Designing an antibody against a plant mitochondrial glycoprotein family protein

A phenylalanine sits beside a leucine in a loop of our target, near helices bearing both hydrophobic and charged side chains. The target is a mitochondrial glycoprotein family protein from Brassicales, possibly just one domain of it, and the binder is an antibody Fv.

Target sequence: MRNKVNSLLKRGLKVVGDGMLLNIIQSELRHEISNPRFLGVETGKLGSFELDWDSPGNRDVVLRRRFDSGEEVVVSALLQQEPIDDDADDIAFPRGAVAKVCISKPSLSSVLQFDCRVLETGRGSSDFEIERAFYIRSLCGSSPNGGDFFSTLDLRLQDALKQYLTSKGISEGLTNYILCHLNKKEQEQYVNWLRKLESTVSHSLKQ

Starting design: VH: EVQLVESGGGLVQPGKSLKLSCEASGFTFSKYQMHWVRQAPGRGLESVAYISSGGSSTKYADAVKGRFTVSRDNAKNLLFLQMNILKSEDTAMYYCARPQVINTYWGQGTMVTVSS VL: DIQMTQSPSSLPASLGDRVTINCQASQDINYYLNWYQQKPGKAPKLLIYYTDFLEDGVPSRFSGSGSGRDSSFTISSLESEDIGSYYCQQLRNVPFTFGPGTKLEIK

A model of the two together, with the target as the first chain:
């Protein structure tokens, strides 16, 4: 029985692995490329931010804004692994993002950092939620517990800090841009991986 | 089967207006961005207008900005192009298109001739 | 708007020739580029999508390559039915602009 089962598994795997695997890869490619979201128009805008870092091999993006005063705002955003909701038909951005917003001023040696989540709030709309707020004293500094409990702050202070970030350009335009850009980049990376996989499987089928 | 059928073309005098329609079928119209593309006789293809799937975002070629308005009715599966202040250089075959990276679909076109 | 250029604008060639048409974008379009064939009096027909994917039913003598700002379209061995105009189109950002076209003719 074991030898018969092993033979069936090996025969089945070979048939599926060679010809059928290629067909499945090609079907997945056409599905992804035909998705209306693959041609998604960016619904956000950078405003006064510039792309400081954006690599096609990475799941992150760094945005930077410099003010005339010498103040800088740096946003480091990373796409979350887990989809927000698989069953929602009205979601434009299948994955949310985490963002670290760092604000430095020329007169200060420390940097104010906000750890945020960026999520879709309705079709084509998004917002951010501050999870932690703290400051970093130096490059080698430690910020052990500054971001523990944004939700434990006085509600007026919570609102004021959110308005402060919005005044720096962290608004729906930027959060839409972040979600749109990172989700599109992830989809592009997936399509490129499928193309490479297709090429590899096609080559091994060549006689 | 995806179908796009344009209508509303014809002969029109300069300075006048014309409204084109495109009826879509065979797909969930409200999930797709839609485009108008034109081709003047003996000339190349030119993108004219874009509208997002929900209708909230539009873009226009520079040559038609301020004169043309794209709109859609997702309940009726209709795409529209309102063309105002028509000029002789607007003479072209106008196509309704559902562009995608794969399976871009075009209508048969409707001819607009702007002549005195 | 992303400006697209094509070269050459007119291409006389003989049957069996290898034909190459180039397309350039004013900014990075990644792989978001399609190639179309248009016969006189007909709507454009998609040949190549996403830079180098062959549309179903299109002969294997057609191919595409490139990335970023520079792309090319190749017919490995020209046949008589390949006469017509060829257009590239970027699909990176709206408006999805076209190249000015290349008229392919048999000598």
């Amino acid at each position: 029985m074991r030898n018969k089962v092993n033979s069936l598994l090996k025969r089945g795997l070979k048939v599926v692995g060679d010809g059928m695997l290629l067909n499945i890869i090609q079907s997945e490619l056409r599905h992804e490329i035909s998705n209306p979201r693959f041609l998604g128009v960016e619904t956000g805008k950078l405003g006064s931010f510039e792309l400081d870092w954006d690599s096609p091999g990475n799941r992150d993006v760094v945005l930077r804004r410099r003010f005339d005063s010498g103040e800088e705002v740096v946003v480091s955003a990373l796409l979350q692994q887990e989809p927000i909701d698989d069953d929602a038909d009205d979601i434009a951005f299948p994955r949310g993002a985490v963002a670290k917003v760092c604000i430095s001023k020329p007169s200060l040696s420390s940097v104010l950092q906000f750890d945020c989540r960026v999520l879709e709030t309705g079709r084509g709309s998004s917002d951010f939620e501050i999870e932690r707020a703290f400051y970093i004293r130096s490059l080698c500094g430690s910020s052990p517990n500054g971001g523990d409990f944004f939700s434990t702050l006085d509600l007026r202070l919570q609102d004021a800090l959110k308005q402060y970030l919005t005044s720096k350009g962290i608004s729906e335009g930027l959060t839409n841009y972040i979600l749109c850009h990172l989700n599109k980049k992830e989809q592009e990376q997936y399509v490129n991986w499928l193309r490479k996989l297709e090429s590899t499987v096609s080559h091994s089928l060549k006689q | 089967e995806v179908q796009l059928v344009e209508s509303g073309g014809g002969l029109v005098q300069p300075g006048k207006s014309l409204k084109l329609s495109c009826e879509a079928s065979g797909f969930t119209f409200s999930k797709y961005q839609m485009h108008w593309v034109r081709q003047a006789p003996g000339r190349g293809l030119e993108s004219v207008a874009y509208i997002s799937s929900g209708g909230s975002s539009t873009k226009y070629a520079d040559a038609v900005k301020g004169r043309f308005t794209v709109s859609r009715d997702n309940a009726k599966n209709l795409l529209f192009l309102q063309m105002n202040i028509l000029k002789s250089e607007d003479t072209a075959m106008y196509y309704c298109a559902r562009p995608q990276v794969i399976n871009t679909y075009w209508g048969q076109g409707t001819m607009v001739t702007v002549s005195s | 708007d992303i400006q697209m250029t094509q070269s050459p604008s007119s291409l006389p060639a003989s049957l069996g020739d290898r034909v190459t048409i180039n397309c350039q974008a004013s900014q990075d379009i990644n792989y978001y580029l399609n190639w179309y064939q248009q016969k006189p009096g007909k709507a454009p027909k998609l040949l190549i999508y996403y830079t180098d994917f062959l549309e179903d039913g299109v002969p294997s003598r057609f191919s595409g390559s490139g990335s970023g700002r520079d792309s090319s379209f190749t017919i490995s061995s020209l046949e008589s039915e390949d006469i017509g105009s060829y257009y590239c189109q970027q699909l990176r950002n709206v408006p999805f602009t076209f190249g000015p076209g290349t008229k392919l003719e048999i000598k």

Binder residues are marked VH or VL and numbered sequentially along each chain; unmarked residues belong to the target. Every structure and outcome here is computed, from an assessment of the predicted interface, and none is measured.

Step 1. Q: VH Y50 lies against V41, VL Y31 grazes N192 and R195, and framework residue VL Y49 rests on I33. What follows from VH Y50->F / VL Y31->R / VL Y49->R? A: The variant ranks far lower than the starting design, and no reliable pose emerges. Arginine may be unwelcome near hydrophobic I33 or positive R195, but the swaps cannot be judged separately.

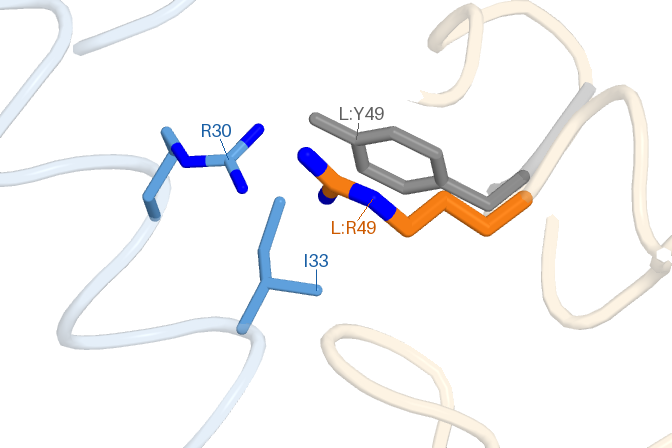
VL Y49->R near R30 and I33, overlaid on the earlier pose, with the old side chain gray, the new one orange and target residues blue. Each close-up shows one of several predicted models, with close polar atoms joined by dashes; the text counts only contacts that most of the models share.

Step 2. Q: VH G54 has no steady partner, VH Q100 hydrogen-bonds to the S34 backbone, and VL Y49 meets I33. How does VH G54->E / VH Q100->V / VL Y49->W fare? A: The calculation disfavors it and leaves its placement uncertain. Valine cannot make glutamine's side-chain hydrogen bond, and tryptophan needs more room than tyrosine; any of the swaps could be responsible.

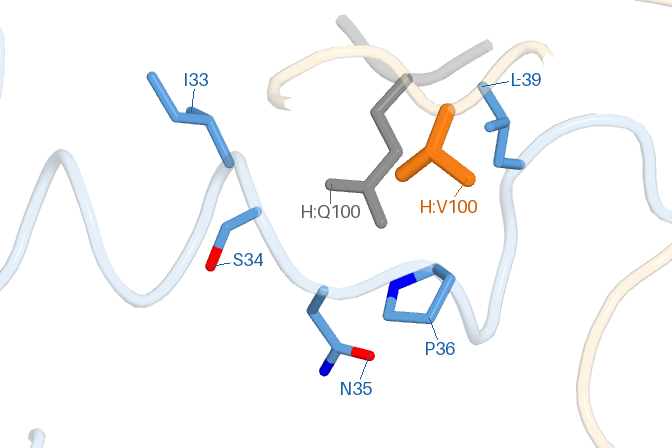
VH Q100->V with I33, S34, N35, P36 and L39.

Step 3. Q: VH S53, in CDR-H2, makes no lasting contact with the target. What does VH S53->E do? A: The ranking is essentially unchanged, so we keep the starting design. The glutamate only brushes R123, apparently too lightly for the opposite charges to matter. Elsewhere, VL Y31 settles against R195 and VL D56 loses its salt bridge to R30.

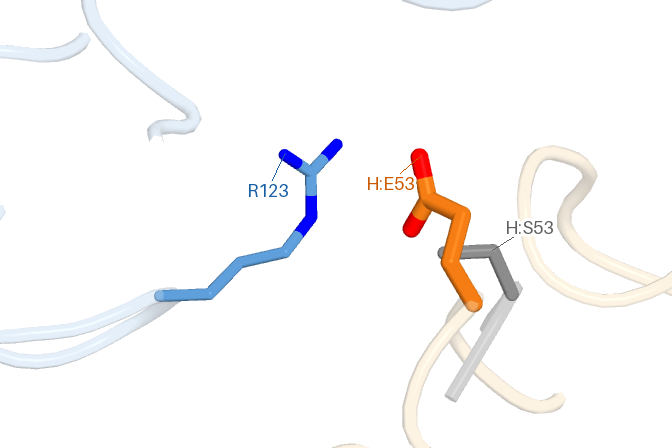
VH S53->E beside R123.

Step 4. Q: The ring of VL Y50 covers I33, F38, V191 and R195. What happens with VL Y50->N? A: It ranks about level and is not adopted. Asparagine still touches I33, and a backbone hydrogen bond links it to R195. Again VL Y31 gains R195 while VL D56 loses R30. Broad coverage by this ring seems dispensable.

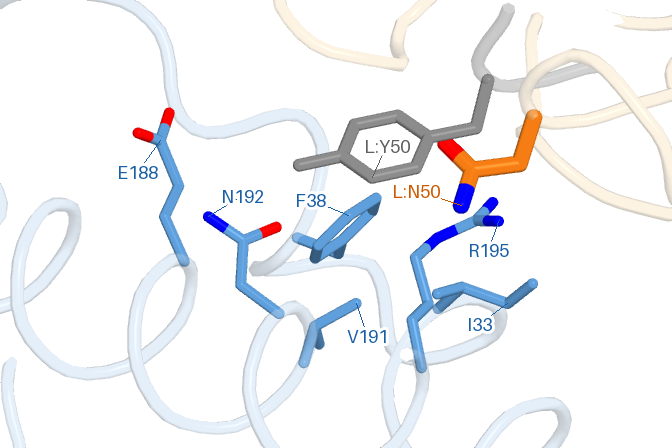
VL Y50->N with I33, F38, V191 and R195.

Step 5. Q: VH I102 leans on I33 and S34, VL D56 pairs with R30, and VL R92 forms a salt bridge with E188 while sitting near the like charge of K184. Where does VH I102->V / VL D56->L / VL R92->L land? A: It ranks lower, without a dependable pose. Putting leucines where charged partners await could be costly, though no single swap can be blamed.

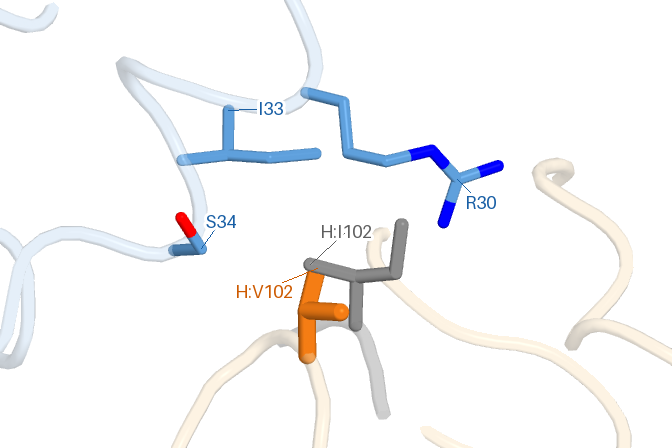
VH I102->V with R30, I33 and S34.

Step 6. Q: VL D56 and VL R92 hold those same salt bridges, and VL F96 contacts L39. What about VL D56->G / VL R92->P / VL F96->Y? A: This is predicted to impair binding, and the model cannot place the antibody with confidence. Proline might distort CDR-L3, or the added hydroxyl might sit badly beside L39, but both are conjectures.

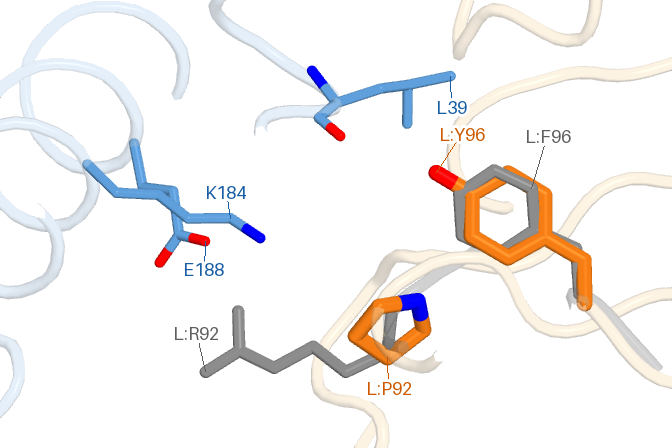
VL R92->P / VL F96->Y near L39, K184 and E188, overlaid on the earlier pose.

Step 7. Q: VH Q33, in CDR-H1, hydrogen-bonds to the backbone of L39. What is the effect of VH Q33->F? A: The variant ranks far worse and has no trustworthy pose. Here one swap accounts for the result. Phenylalanine cannot supply the hydrogen bond, and its ring probably crowds the loop. Even a hydrophobic target residue can call for a polar partner when the contact is with its backbone.

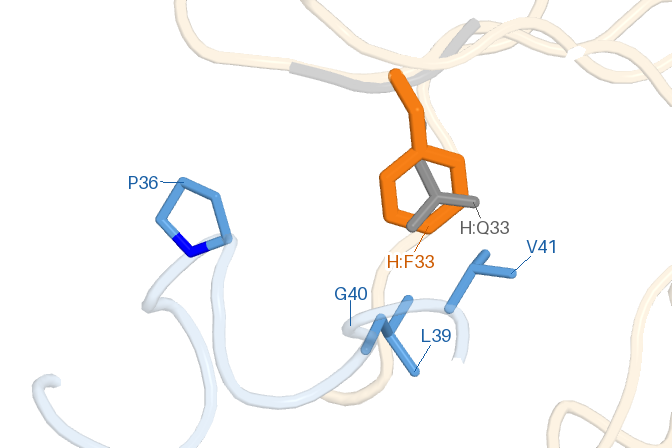
VH Q33->F near P36, L39, G40 and V41, overlaid on the earlier pose.

Step 8. Q: VH S53 has no steady contact, VH I102 touches I33 and S34, and VL R92 lies by E188 and K184. How does VH S53->E / VH I102->S / VL R92->S compare? A: It ranks higher and becomes the current lead, carrying all three swaps forward. VH S102 stays against S34, VL S92 skims G40 and K184, and VH E53 finds no regular partner. Contacts from VH Y32 to P36, VH Q100 to S34 and VH V101 to F38 disappear. Relieving repulsion with K184 may outweigh the lost E188 salt bridge, but neither new serine is tested alone.

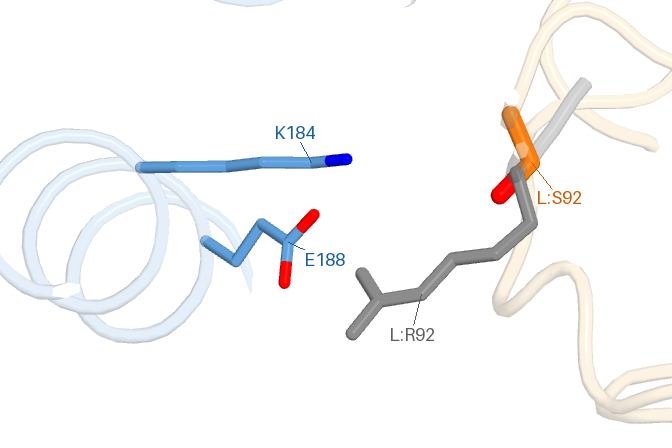
VL R92->S with K184 and E188.

Step 9. Q: VL L91, in CDR-L3, rests against L39. What comes of VL L91->V? A: It ranks below the current lead. Valine only just reaches L39 and G40, and VL Y32 also loses touch with L39. The shorter side chain probably leaves this hydrophobic spot underfilled.

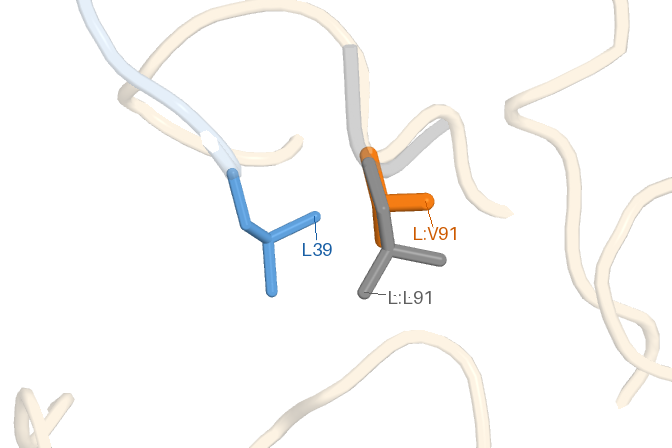
VL L91->V beside L39, with the old binder overlaid on the new pose.

Step 10. Q: VL N93 makes only glancing contact with G40. What does VL N93->E bring? A: This swap is predicted to improve binding, and it joins the current lead. The glutamate lies along E42 and hydrogen-bonds to both the backbone and side chain of T43, while VH K59 gains a salt bridge with E42. Greater reach likely lets the carboxylate engage T43, and the lysine may offset the negative charge nearby.

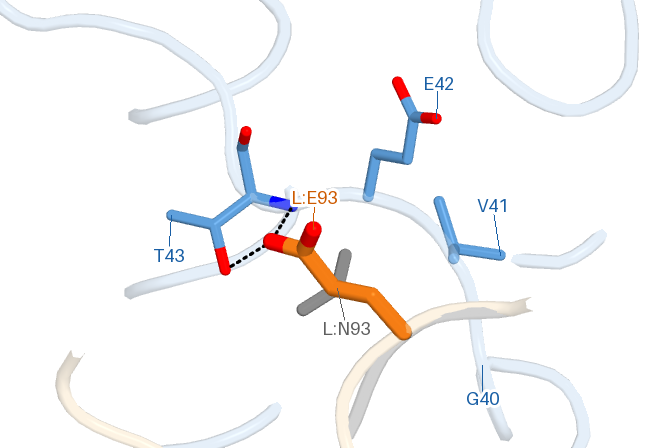
VL N93->E with G40, V41, E42 and T43, the old binder overlaid on the new pose.

Step 11. Q: In the current lead, the backbone of VH G54 hydrogen-bonds to D90. How is VH G54->D received? A: It is disfavored by the calculation. The aspartate has no stable contact, and the hydrogen bonds from VH S52 to D90 and VH Y50 to R123 vanish, although VH V101 gains P36. Repulsion from D90, or the loss of glycine's flexibility, may dislodge CDR-H2.

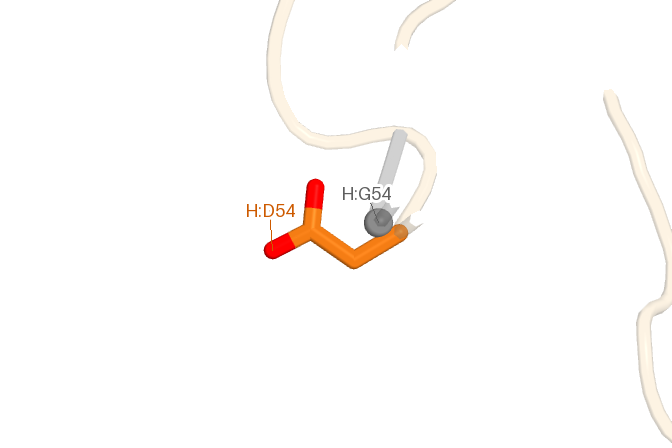
VH G54->D, with the old binder overlaid on the new pose and no target residue near enough to draw.

Step 12. Q: VL Y50 now rests just on I33. What does removing its hydroxyl with VL Y50->F do? A: The design ranks worse, and its pose shifts. Phenylalanine spreads over I33, F38, V191 and R195, with a backbone hydrogen bond to R195, but VH S52 lets go of D90 and VH Y50 of R123. Local gains seem to be paid for across the interface. The contacts do not explain why the hydroxyl matters.

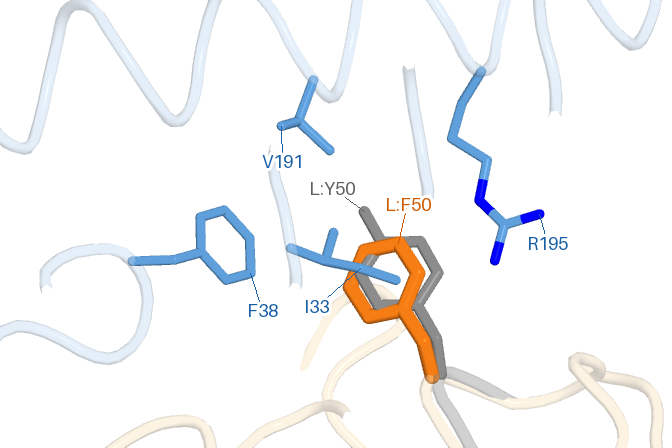
VL Y50->F with I33, F38, V191 and R195, the old binder overlaid on the new pose.

Step 13. Q: VL E55, in CDR-L2, forms a salt bridge with R30. Where does VL E55->K leave us? A: It ranks lower than the current lead. The lysine holds no steady contact, probably because reversing the charge turns attraction to R30 into repulsion.

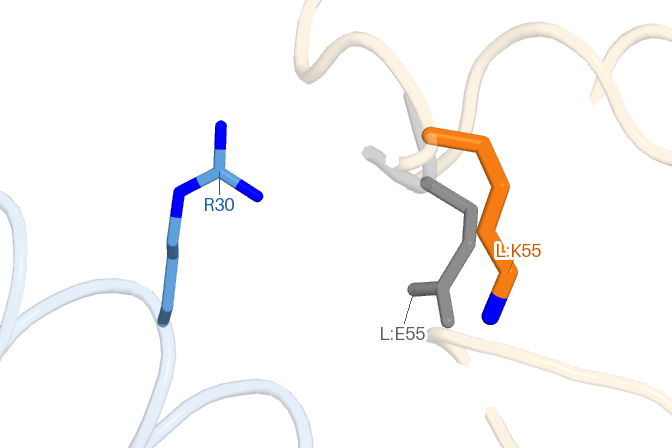
VL E55->K beside R30.

Step 14. Q: VL N30, in CDR-L1, has by now only a faint contact with E188. What follows from VL N30->M? A: The calculation favors it, and it becomes the current lead. Methionine lies against K184, and VL S92 gains a hydrogen bond to that lysine. The flexible, nonpolar side chain plausibly suits lysine's hydrocarbon stem while leaving its charged tip to the serine.

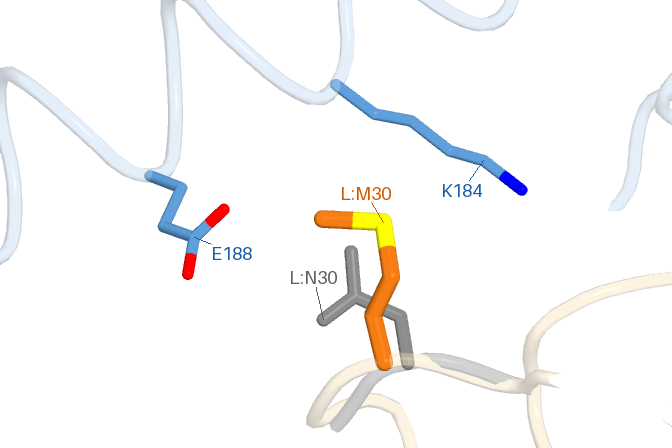
VL N30->M with K184 and E188.

Step 15. Q: VH S102 touches R30 and S34, with a backbone hydrogen bond to S34. VL Y32 contacts F38 and K184 and hydrogen-bonds to Q187, while VL Y50 meets I33. What of VH S102->N / VL Y32->H / VL Y50->F? A: The variant ranks far worse, in a shifted pose. Asparagine keeps S34 but loses R30; histidine keeps F38 but trades K184 and Q187 for a hydrogen bond to E188. Phenylalanine spreads out as in step 12, and VH Q33 loses its bond to L39. The phenylalanine, already disfavored alone, may explain part of the drop.

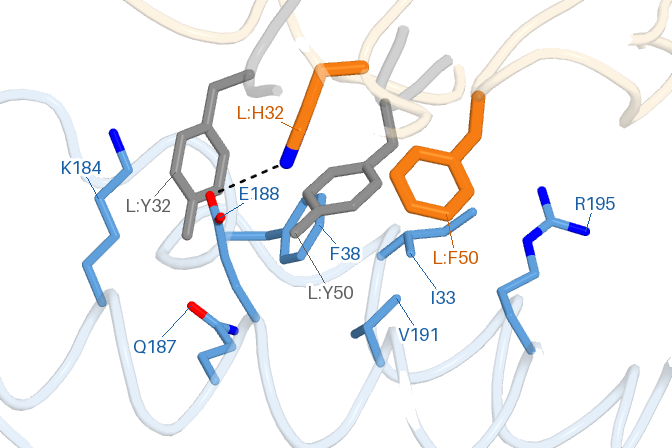
VL Y50->F / VL Y32->H with I33, F38, K184, Q187, E188, V191 and R195.

Step 16. Q: VL Y50 touches I33, VL F53 lies across L29, I33 and R195, and VL S92 hydrogen-bonds to K184. How does VL Y50->I / VL F53->I / VL S92->P do? A: It ranks far lower, with no convincing pose. Proline lacks serine's hydroxyl, and isoleucines may fit the helices less well than flat rings, but their separate effects are unknown.

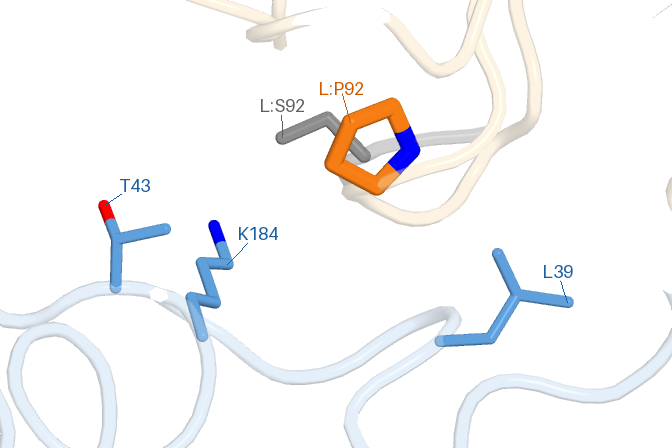
VL S92->P with L39, T43 and K184.

The best design is the one from step 14, carrying VH S53->E / VH I102->S / VL N30->M / VL R92->S / VL N93->E. It ranks far higher than the start, and its interface is predicted with confidence.

Final design: VH: EVQLVESGGGLVQPGKSLKLSCEASGFTFSKYQMHWVRQAPGRGLESVAYISEGGSSTKYADAVKGRFTVSRDNAKNLLFLQMNILKSEDTAMYYCARPQVSNTYWGQGTMVTVSS VL: DIQMTQSPSSLPASLGDRVTINCQASQDIMYYLNWYQQKPGKAPKLLIYYTDFLEDGVPSRFSGSGSGRDSSFTISSLESEDIGSYYCQQLSEVPFTFGPGTKLEIK

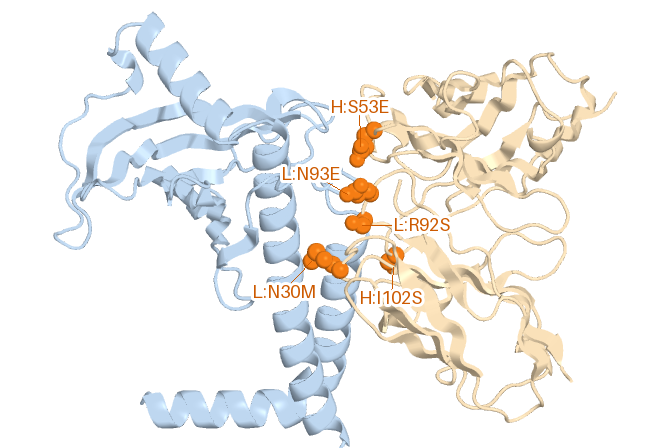
The whole final complex, with the target pale blue, the binder pale orange and side chains that differ from the start as orange spheres.

So what does this target want? Along the loop from F38 to T43, the predictions favor glutamine at VH 33 for the L39 backbone, leucine at VL 91 and glutamate at VL 93 for T43. In the final model, VL F96 also covers L39 and VH K59 pairs with E42.

On the helices, the favored design sets aromatic VL Y49, VL Y50 and VL F53 against I33, although asparagine is tolerated at VL 50 in the starting design. VH Q100, VH V101 and VH S102 grip S34, and VL D52 pairs with R195. K184 is met by uncharged side chains: VL M30, VL Y32 and VL S92. In CDR-H2, VH G54 and neighboring serines hydrogen-bond to D90, while VH E53 now forms a salt bridge with R123.

The predictions argue against phenylalanine at VH 33 or VL 50, a shortened side chain at VL 91, aspartate at VH 54 and a positive charge at VL 55. Added local contact does not appear to be enough when it costs hydrogen bonds elsewhere.